# Designing a minibinder against a DUF2750 protein

The target is a DUF2750 domain-containing protein from Methylomonas koyamae, possibly a single domain of it.

Target sequence: MRYQPHRDEIAAVPEMSDDERLEYFLYRVFETDEVWCLKDAGQPVIRDVAGRETLPVWPYKIFAEAAATGDWEGLQPVPESVDYFTYQTLNRAAGQEVTLEIMPRGSAPGCLIAPQRLFGMLENMMESRDYTVGD

Its binding site is largely helical, with exposed tyrosines bordered by polar and mostly acidic side chains. The binder is a 64-residue miniprotein.

Starting binder sequence: NKVRRLIKLFATVIDDLENGPDESDKMKEDDLELMEKILKFLKDDPSYPELKKMYEEVKKKVNQ

Predicted starting complex, target first:
Amino acid sequence: MRYQPHRDEIAAVPEMSDDERLEYFLYRVFETDEVWCLKDAGQPVIRDVAGRETLPVWPYKIFAEAAATGDWEGLQPVPESVDYFTYQTLNRAAGQEVTLEIMPRGSAPGCLIAPQRLFGMLENMMESRDYTVGD
Amino acid sequence: NKVRRLIKLFATVIDDLENGPDESDKMKEDDLELMEKILKFLKDDPSYPELKKMYEEVKKKVNQ
């Protein structure tokens, strides 16, 4: 069974600020160990937000599925582990000067964040978990 | 610890290359490069010889 958000979380998504989206995303991907993107022919989709190329990502499959409309209709949600996302996907985005777009909804953009900043946040969370798990 | 995470990531990348969804040739090459970076980080770790062997085996399969 795939991880699912509670109904109250789903209802809250449209009202989240950018900071709330980022915080929600970080906690949920760390909890589930899944980062969802949409792929076209084996490539993660990239879109333009205000002249900036962005990589959209979601913390749950159902959110990515809901976003798969219009130009993205029929694209398949694909998960990545947090480690793969952090060490491969974010490094690729940094090298390509692609910005991360956290949880876009319909035509509204998600929270935009530089891949280098998101990398640091995720790696810090991994290090904190390492110390607590080692107990 | 970071060593354990990178070994787990290494195994995940191998599984993705052998059994995962379709990836472009560029993404496959990027995955092999990630494995090389992990091997460099782990070159003094006791697991290095086994990881290196696993890398060479998957690299041959990808390049067929």

At the start, binder helix 1 lays L6, L9 and V13 across target Y84 and Y87, while its K2 and R5 form salt bridges with target E123 and D130. Binder helix 2 brings D30, D31 and L34 to the target helix that runs through Y84, Q88 and R92.

Every structure and binding outcome here is computed, and none is measured. Each design is made from, and compared with, the best so far, called the incumbent.

## Around target Y84 and the neighbouring loops

The first design combines D16->F and D22->Y. Binder D16, in helix 1, has no stable target contact, and loop residue D22 only grazes target G42. The pair is predicted to strengthen binding, and both replacements are kept. F16 rests against target Y84, while Y22 finds no lasting partner. Binder R5 gains a salt bridge to target D83, and binder S24 loses its hydrogen bond to target Q43. Covering the tyrosine ring plausibly helps, though neither replacement is tested alone.

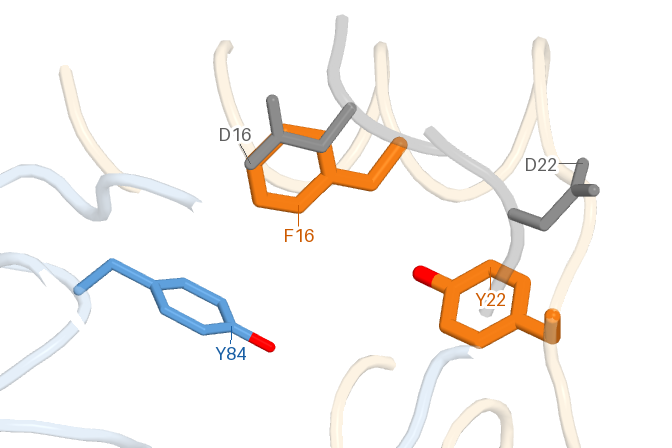
D16->F and D22->Y with target Y84, showing old side chains in gray, new ones in orange and target residues in blue. Throughout, dashed lines are the polar contacts of just the one model drawn; the text counts only contacts that most of the models share.

E23->I replaces a binder loop glutamate that lies against target Q43. The design scores below the incumbent. Isoleucine spreads over target A41, G42 and Q43, so the contacts do not explain the decline; this loop position may prefer a charged, acidic residue.

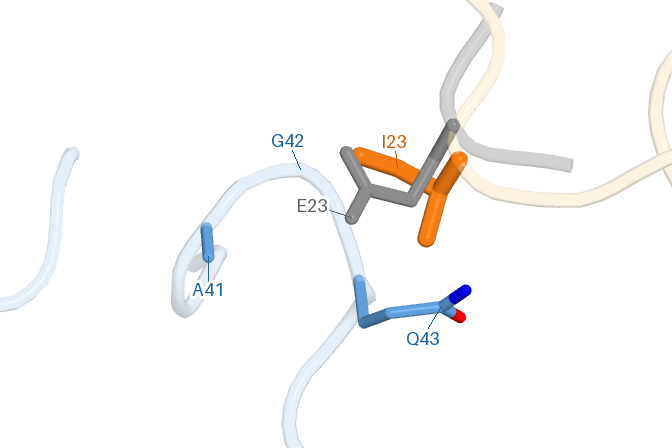
E23->I with target A41, G42 and Q43.

T12->E changes a helix 1 threonine that has no regular partner on the target. The predicted effect is positive, and this design becomes the incumbent. E12 hydrogen-bonds to target S81, probably because its longer side chain reaches a polar group that threonine cannot.

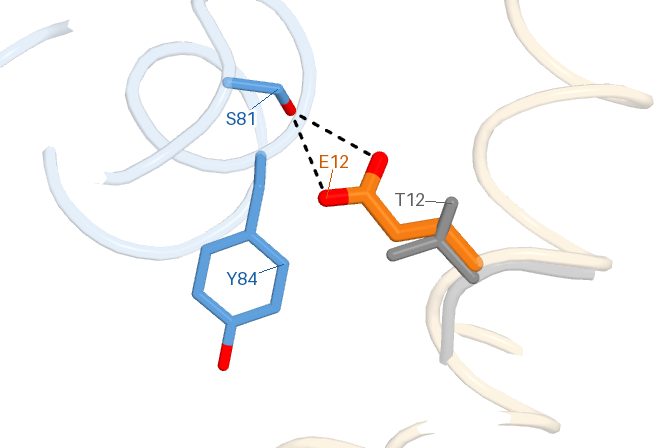
T12->E with target S81 and Y84.

## Helix 1, the N-terminus and the binder loop

K8->E reverses the charge of a helix 1 lysine that brushes target D33. It is predicted to weaken binding. E8 holds no stable contact. Binder E12 sits more closely against target S81, but binder K2 loses target E123, and binder L6 and L9 leave target Y87. Repulsion from the acidic surface may displace the helix.

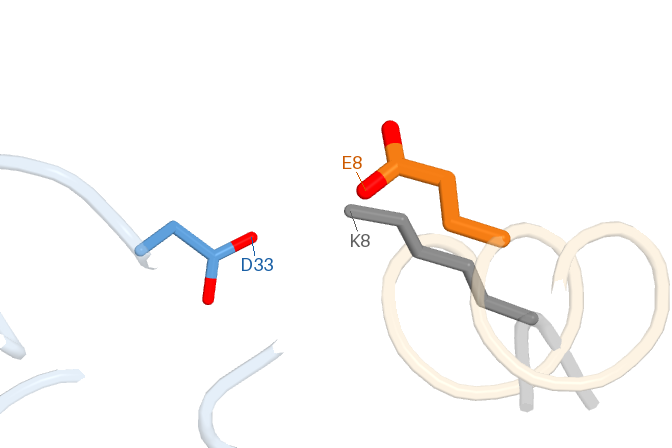
K8->E with target D33.

L6->M alters a helix 1 leucine resting on target Y87. The replacement is predicted to be tolerated, with about equal standing, and the incumbent stays. Methionine meets the same ring, suggesting that another flexible nonpolar side chain can serve. Other contacts rearrange, with gains between binder E12 and target S81 and losses that include the salt bridge from binder K2.

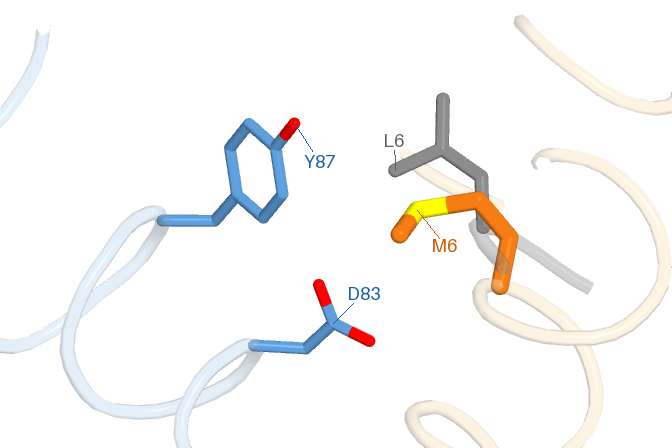
L6->M with target D83 and Y87.

R4->N and E12->A change two helix 1 residues: R4 forms a salt bridge with target D135 in the incumbent, and E12 bonds to target S81. By the model, this design is far less likely to bind. No reliable pose emerges. Both shorter, neutral side chains probably give up their polar links, but their shares of the damage cannot be separated.

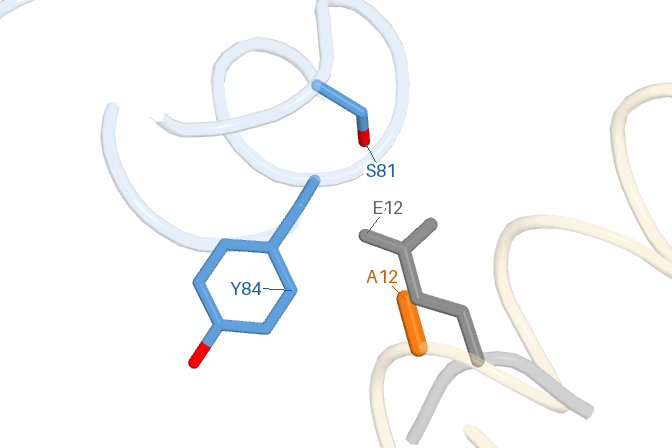
E12->A with target S81 and Y84.

R4->E comes with E23->M, replacing the binder arginine paired with target D135 and the loop glutamate now lying against target G42. The design scores below the incumbent. Neither new residue keeps a stable contact, and the binder shifts, drawing closer to target S81 while losing contacts with target E123, D83 and Y87. An acid facing D135 is a likely liability, although position 23 may also contribute.

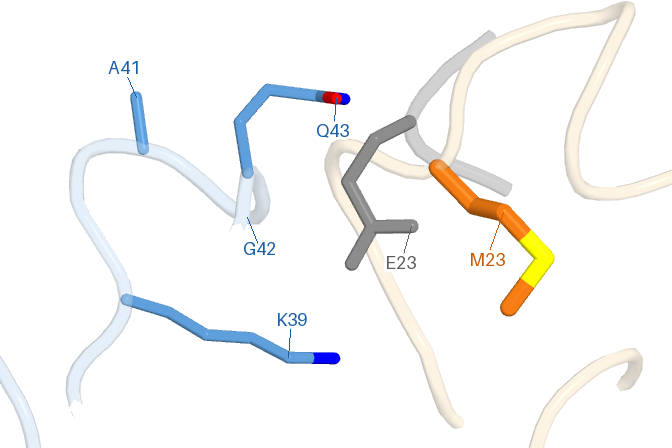
E23->M with target K39, A41, G42 and Q43.

N1->S changes the binder's first residue, which makes only glancing contact with target D130. It is predicted to be advantageous and is carried forward. S1 makes backbone hydrogen bonds with target D130 and D135, although binder R5 no longer leans on target D83. The smaller side chain may let the chain end settle between the acids.

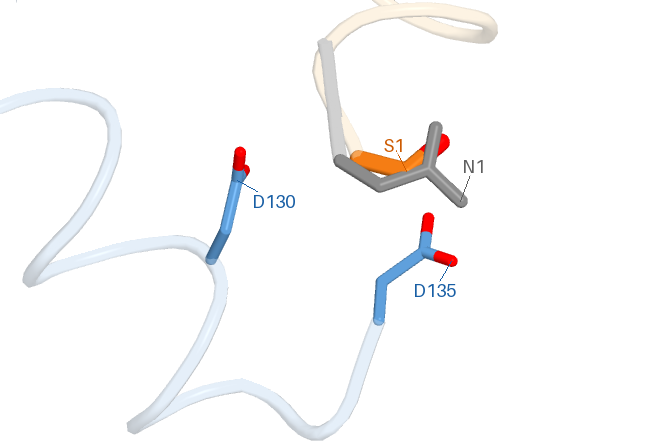
N1->S with target D130 and D135.

## Helix 2 and the acidic rim

R4->E is next paired with M27->Q. Binder R4 bridges to target D135, and M27, in helix 2, skims target Q43. The predicted effect is negative. Q27 hydrogen-bonds to target Y84 and touches target R92, but E4 has no lasting partner. The binder shifts, gaining contacts at target D83 and S81 as its K2 leaves target E123 and its L6 and L9 leave target Y87. Similar losses in both R4->E designs point to the charge reversal without isolating it.

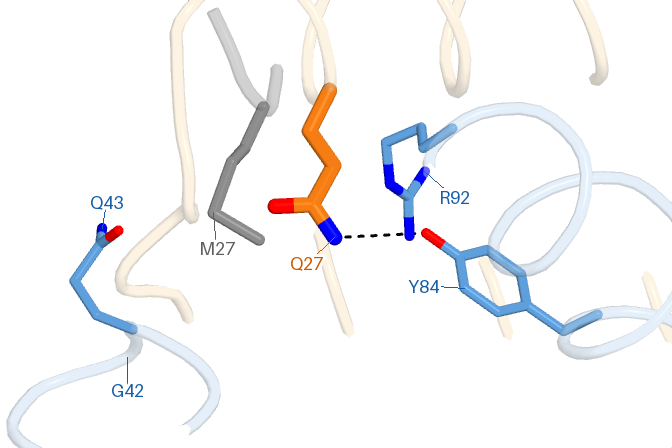
M27->Q with target G42, Q43, Y84 and R92.

K2->H replaces the helix 1 lysine that forms a salt bridge with target E123. It is predicted to weaken binding. Histidine keeps a hydrogen bond to E123, and binder R5 picks up target D83. Histidine is mostly uncharged at neutral pH, so the result suggests that a full positive charge matters here.

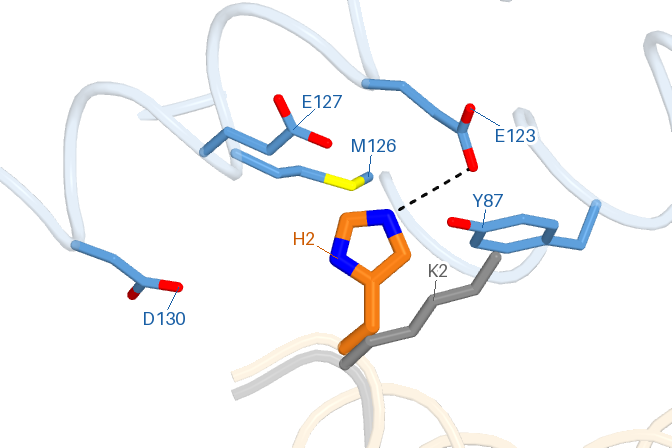
K2->H with target Y87, E123, M126, E127 and D130.

L6->Y and D31->L alter both helices. Binder L6 sits on target Y87, while D31 lies against target Y84 and hydrogen-bonds to it and to target Q88. The pair is predicted to be severely damaging. The model cannot place the binder reliably. Leucine cannot make the aspartate's side-chain hydrogen bonds and tyrosine may crowd Y87, so either could be responsible.

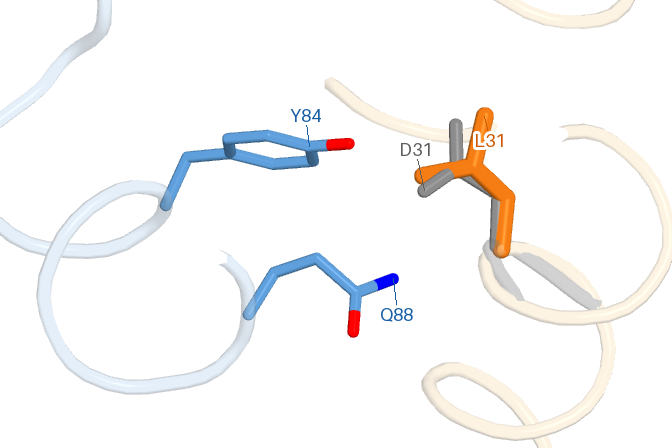
D31->L, overlaid on the earlier design's pose, with target Y84 and Q88.

S1->K accompanies L34->V. Binder S1 has backbone hydrogen bonds with target D130 and D135, and L34, in helix 2, nestles among target Y84, Y87 and Q88. The design scores far below the incumbent. Its pose is too uncertain to yield contacts. Valine is shorter and less suited to a helix, and lysine may fit poorly at the terminus, but neither is isolated.

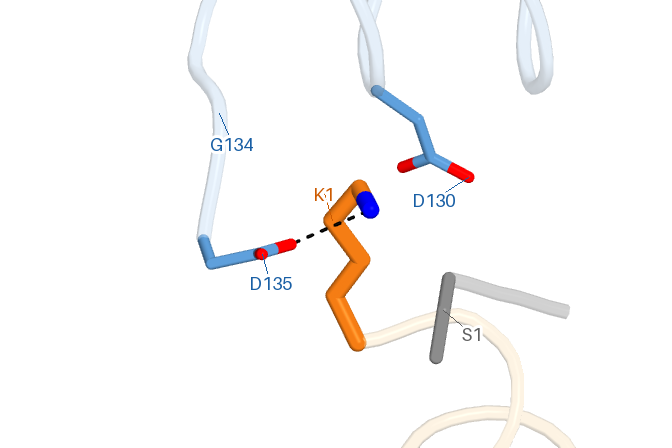
S1->K with target D130, G134 and D135.

## The tyrosine patch and the binder loop

F16->L exchanges the helix 1 ring that covers target Y84. The design scores about level with the incumbent, which keeps F16. Leucine also covers Y84, and binder R5 gains a salt bridge to target D83. Nonpolar bulk seems to matter more here than aromaticity.

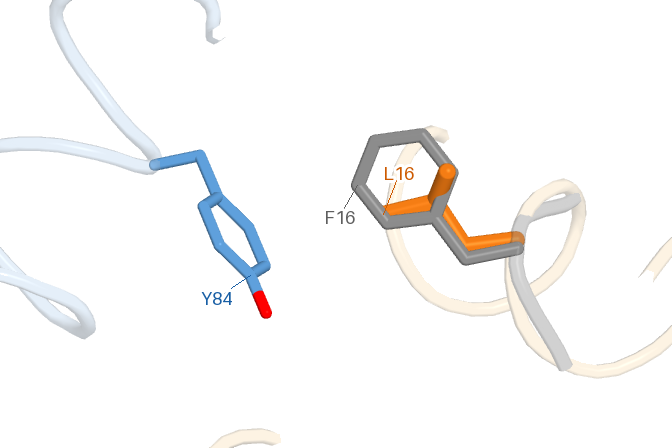
F16->L with target Y84.

E12->L and E23->K remove the binder glutamates that bond to target S81 and touch target G42, respectively. Together they are predicted to weaken binding greatly. There is no trustworthy pose to inspect. Both designs that replace E12 with a nonpolar residue fare very badly, which suggests that its polar contact matters, though each carries another replacement.

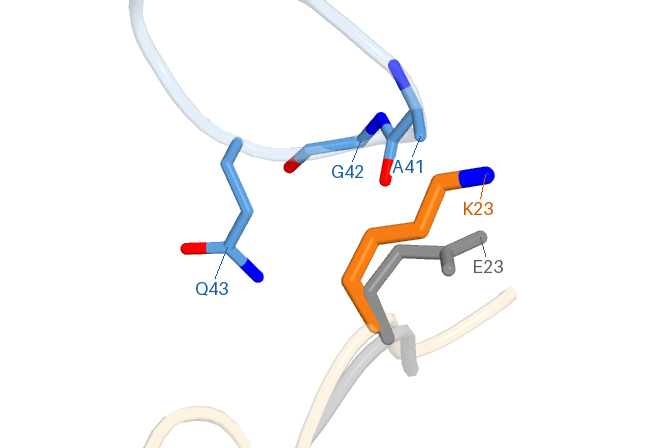
E23->K, overlaid on the earlier design's pose, with target A41, G42 and Q43.

L6->R and S24->D change the binder leucine on target Y87 and a loop serine with no stable contact. By the model, the design is less likely to bind. R6 finds no regular partner, and D24 only grazes target Q43. Despite gains at target D83 and S81, binder S1, K2 and L9 lose target D135, E123 and Y87, respectively. A charged residue at position 6 may loosen this end of helix 1, though D24 could share the cost.

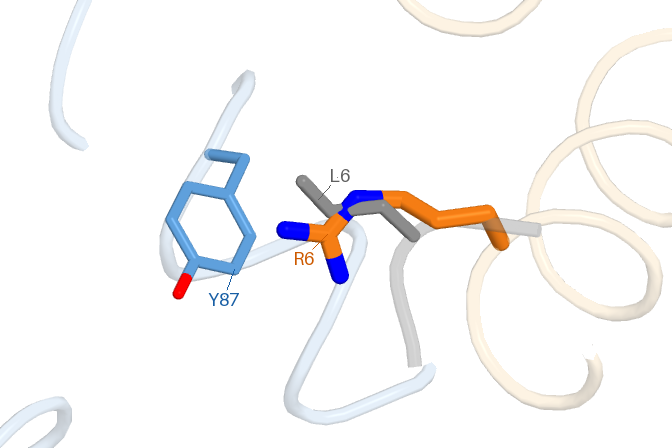
L6->R with target Y87.

E23->K alone reverses the charge of the binder loop residue beside target G42. The predicted effect is negative. K23 just brushes target Y84, while binder K2 and R5 gain contacts with target D130 and D83, respectively. The contacts offer no clear cause, but every replacement tried at position 23 removes an acid and appears in a poorer design. The decline is smaller than with E12->L included, implying that losing E12 adds harm of its own.

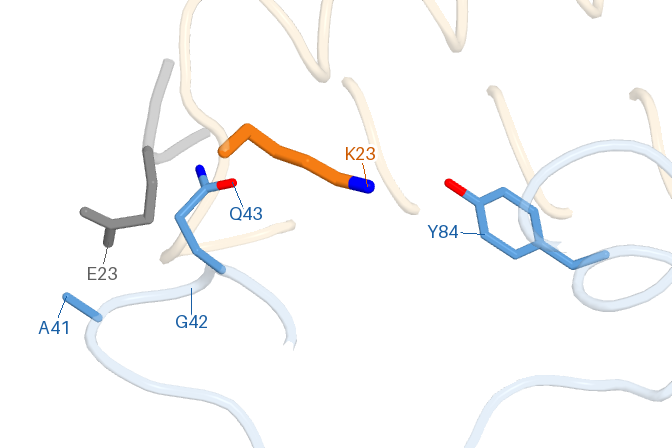
E23->K with target A41, G42, Q43 and Y84.

## The whole interface

The best design carries N1->S, T12->E, D16->F and D22->Y. It scores far above the starting design, and its interface is predicted with confidence.

Final binder sequence: SKVRRLIKLFAEVIDFLENGPYESDKMKEDDLELMEKILKFLKDDPSYPELKKMYEEVKKKVNQ

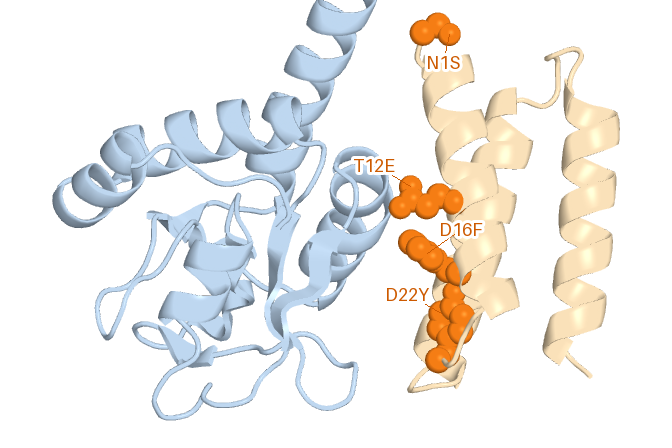
The final complex, with the target in pale blue, the binder in pale orange and side chains that differ from the start as orange spheres.

The predictions favor a nonpolar face over target Y84 and Y87, supplied by binder L6, L9, V13, F16 and L34. Methionine is tolerated at position 6 and leucine at 16. Around this face they favor binder acids with polar partners: E12 with target S81, D31 with target Y84 and Q88, and D30 with target R92. The target's acidic rim of E123, D130 and D135 is best matched by a small serine at binder position 1 and positive side chains at 2, 4 and 5.

They disfavor histidine at binder position 2, an acid at 8 and loss of the glutamate at 23. Paired replacements also argue, less directly, against removing R4, making positions 12 or 31 nonpolar, shortening L34, and placing lysine at 1 or arginine or tyrosine at 6.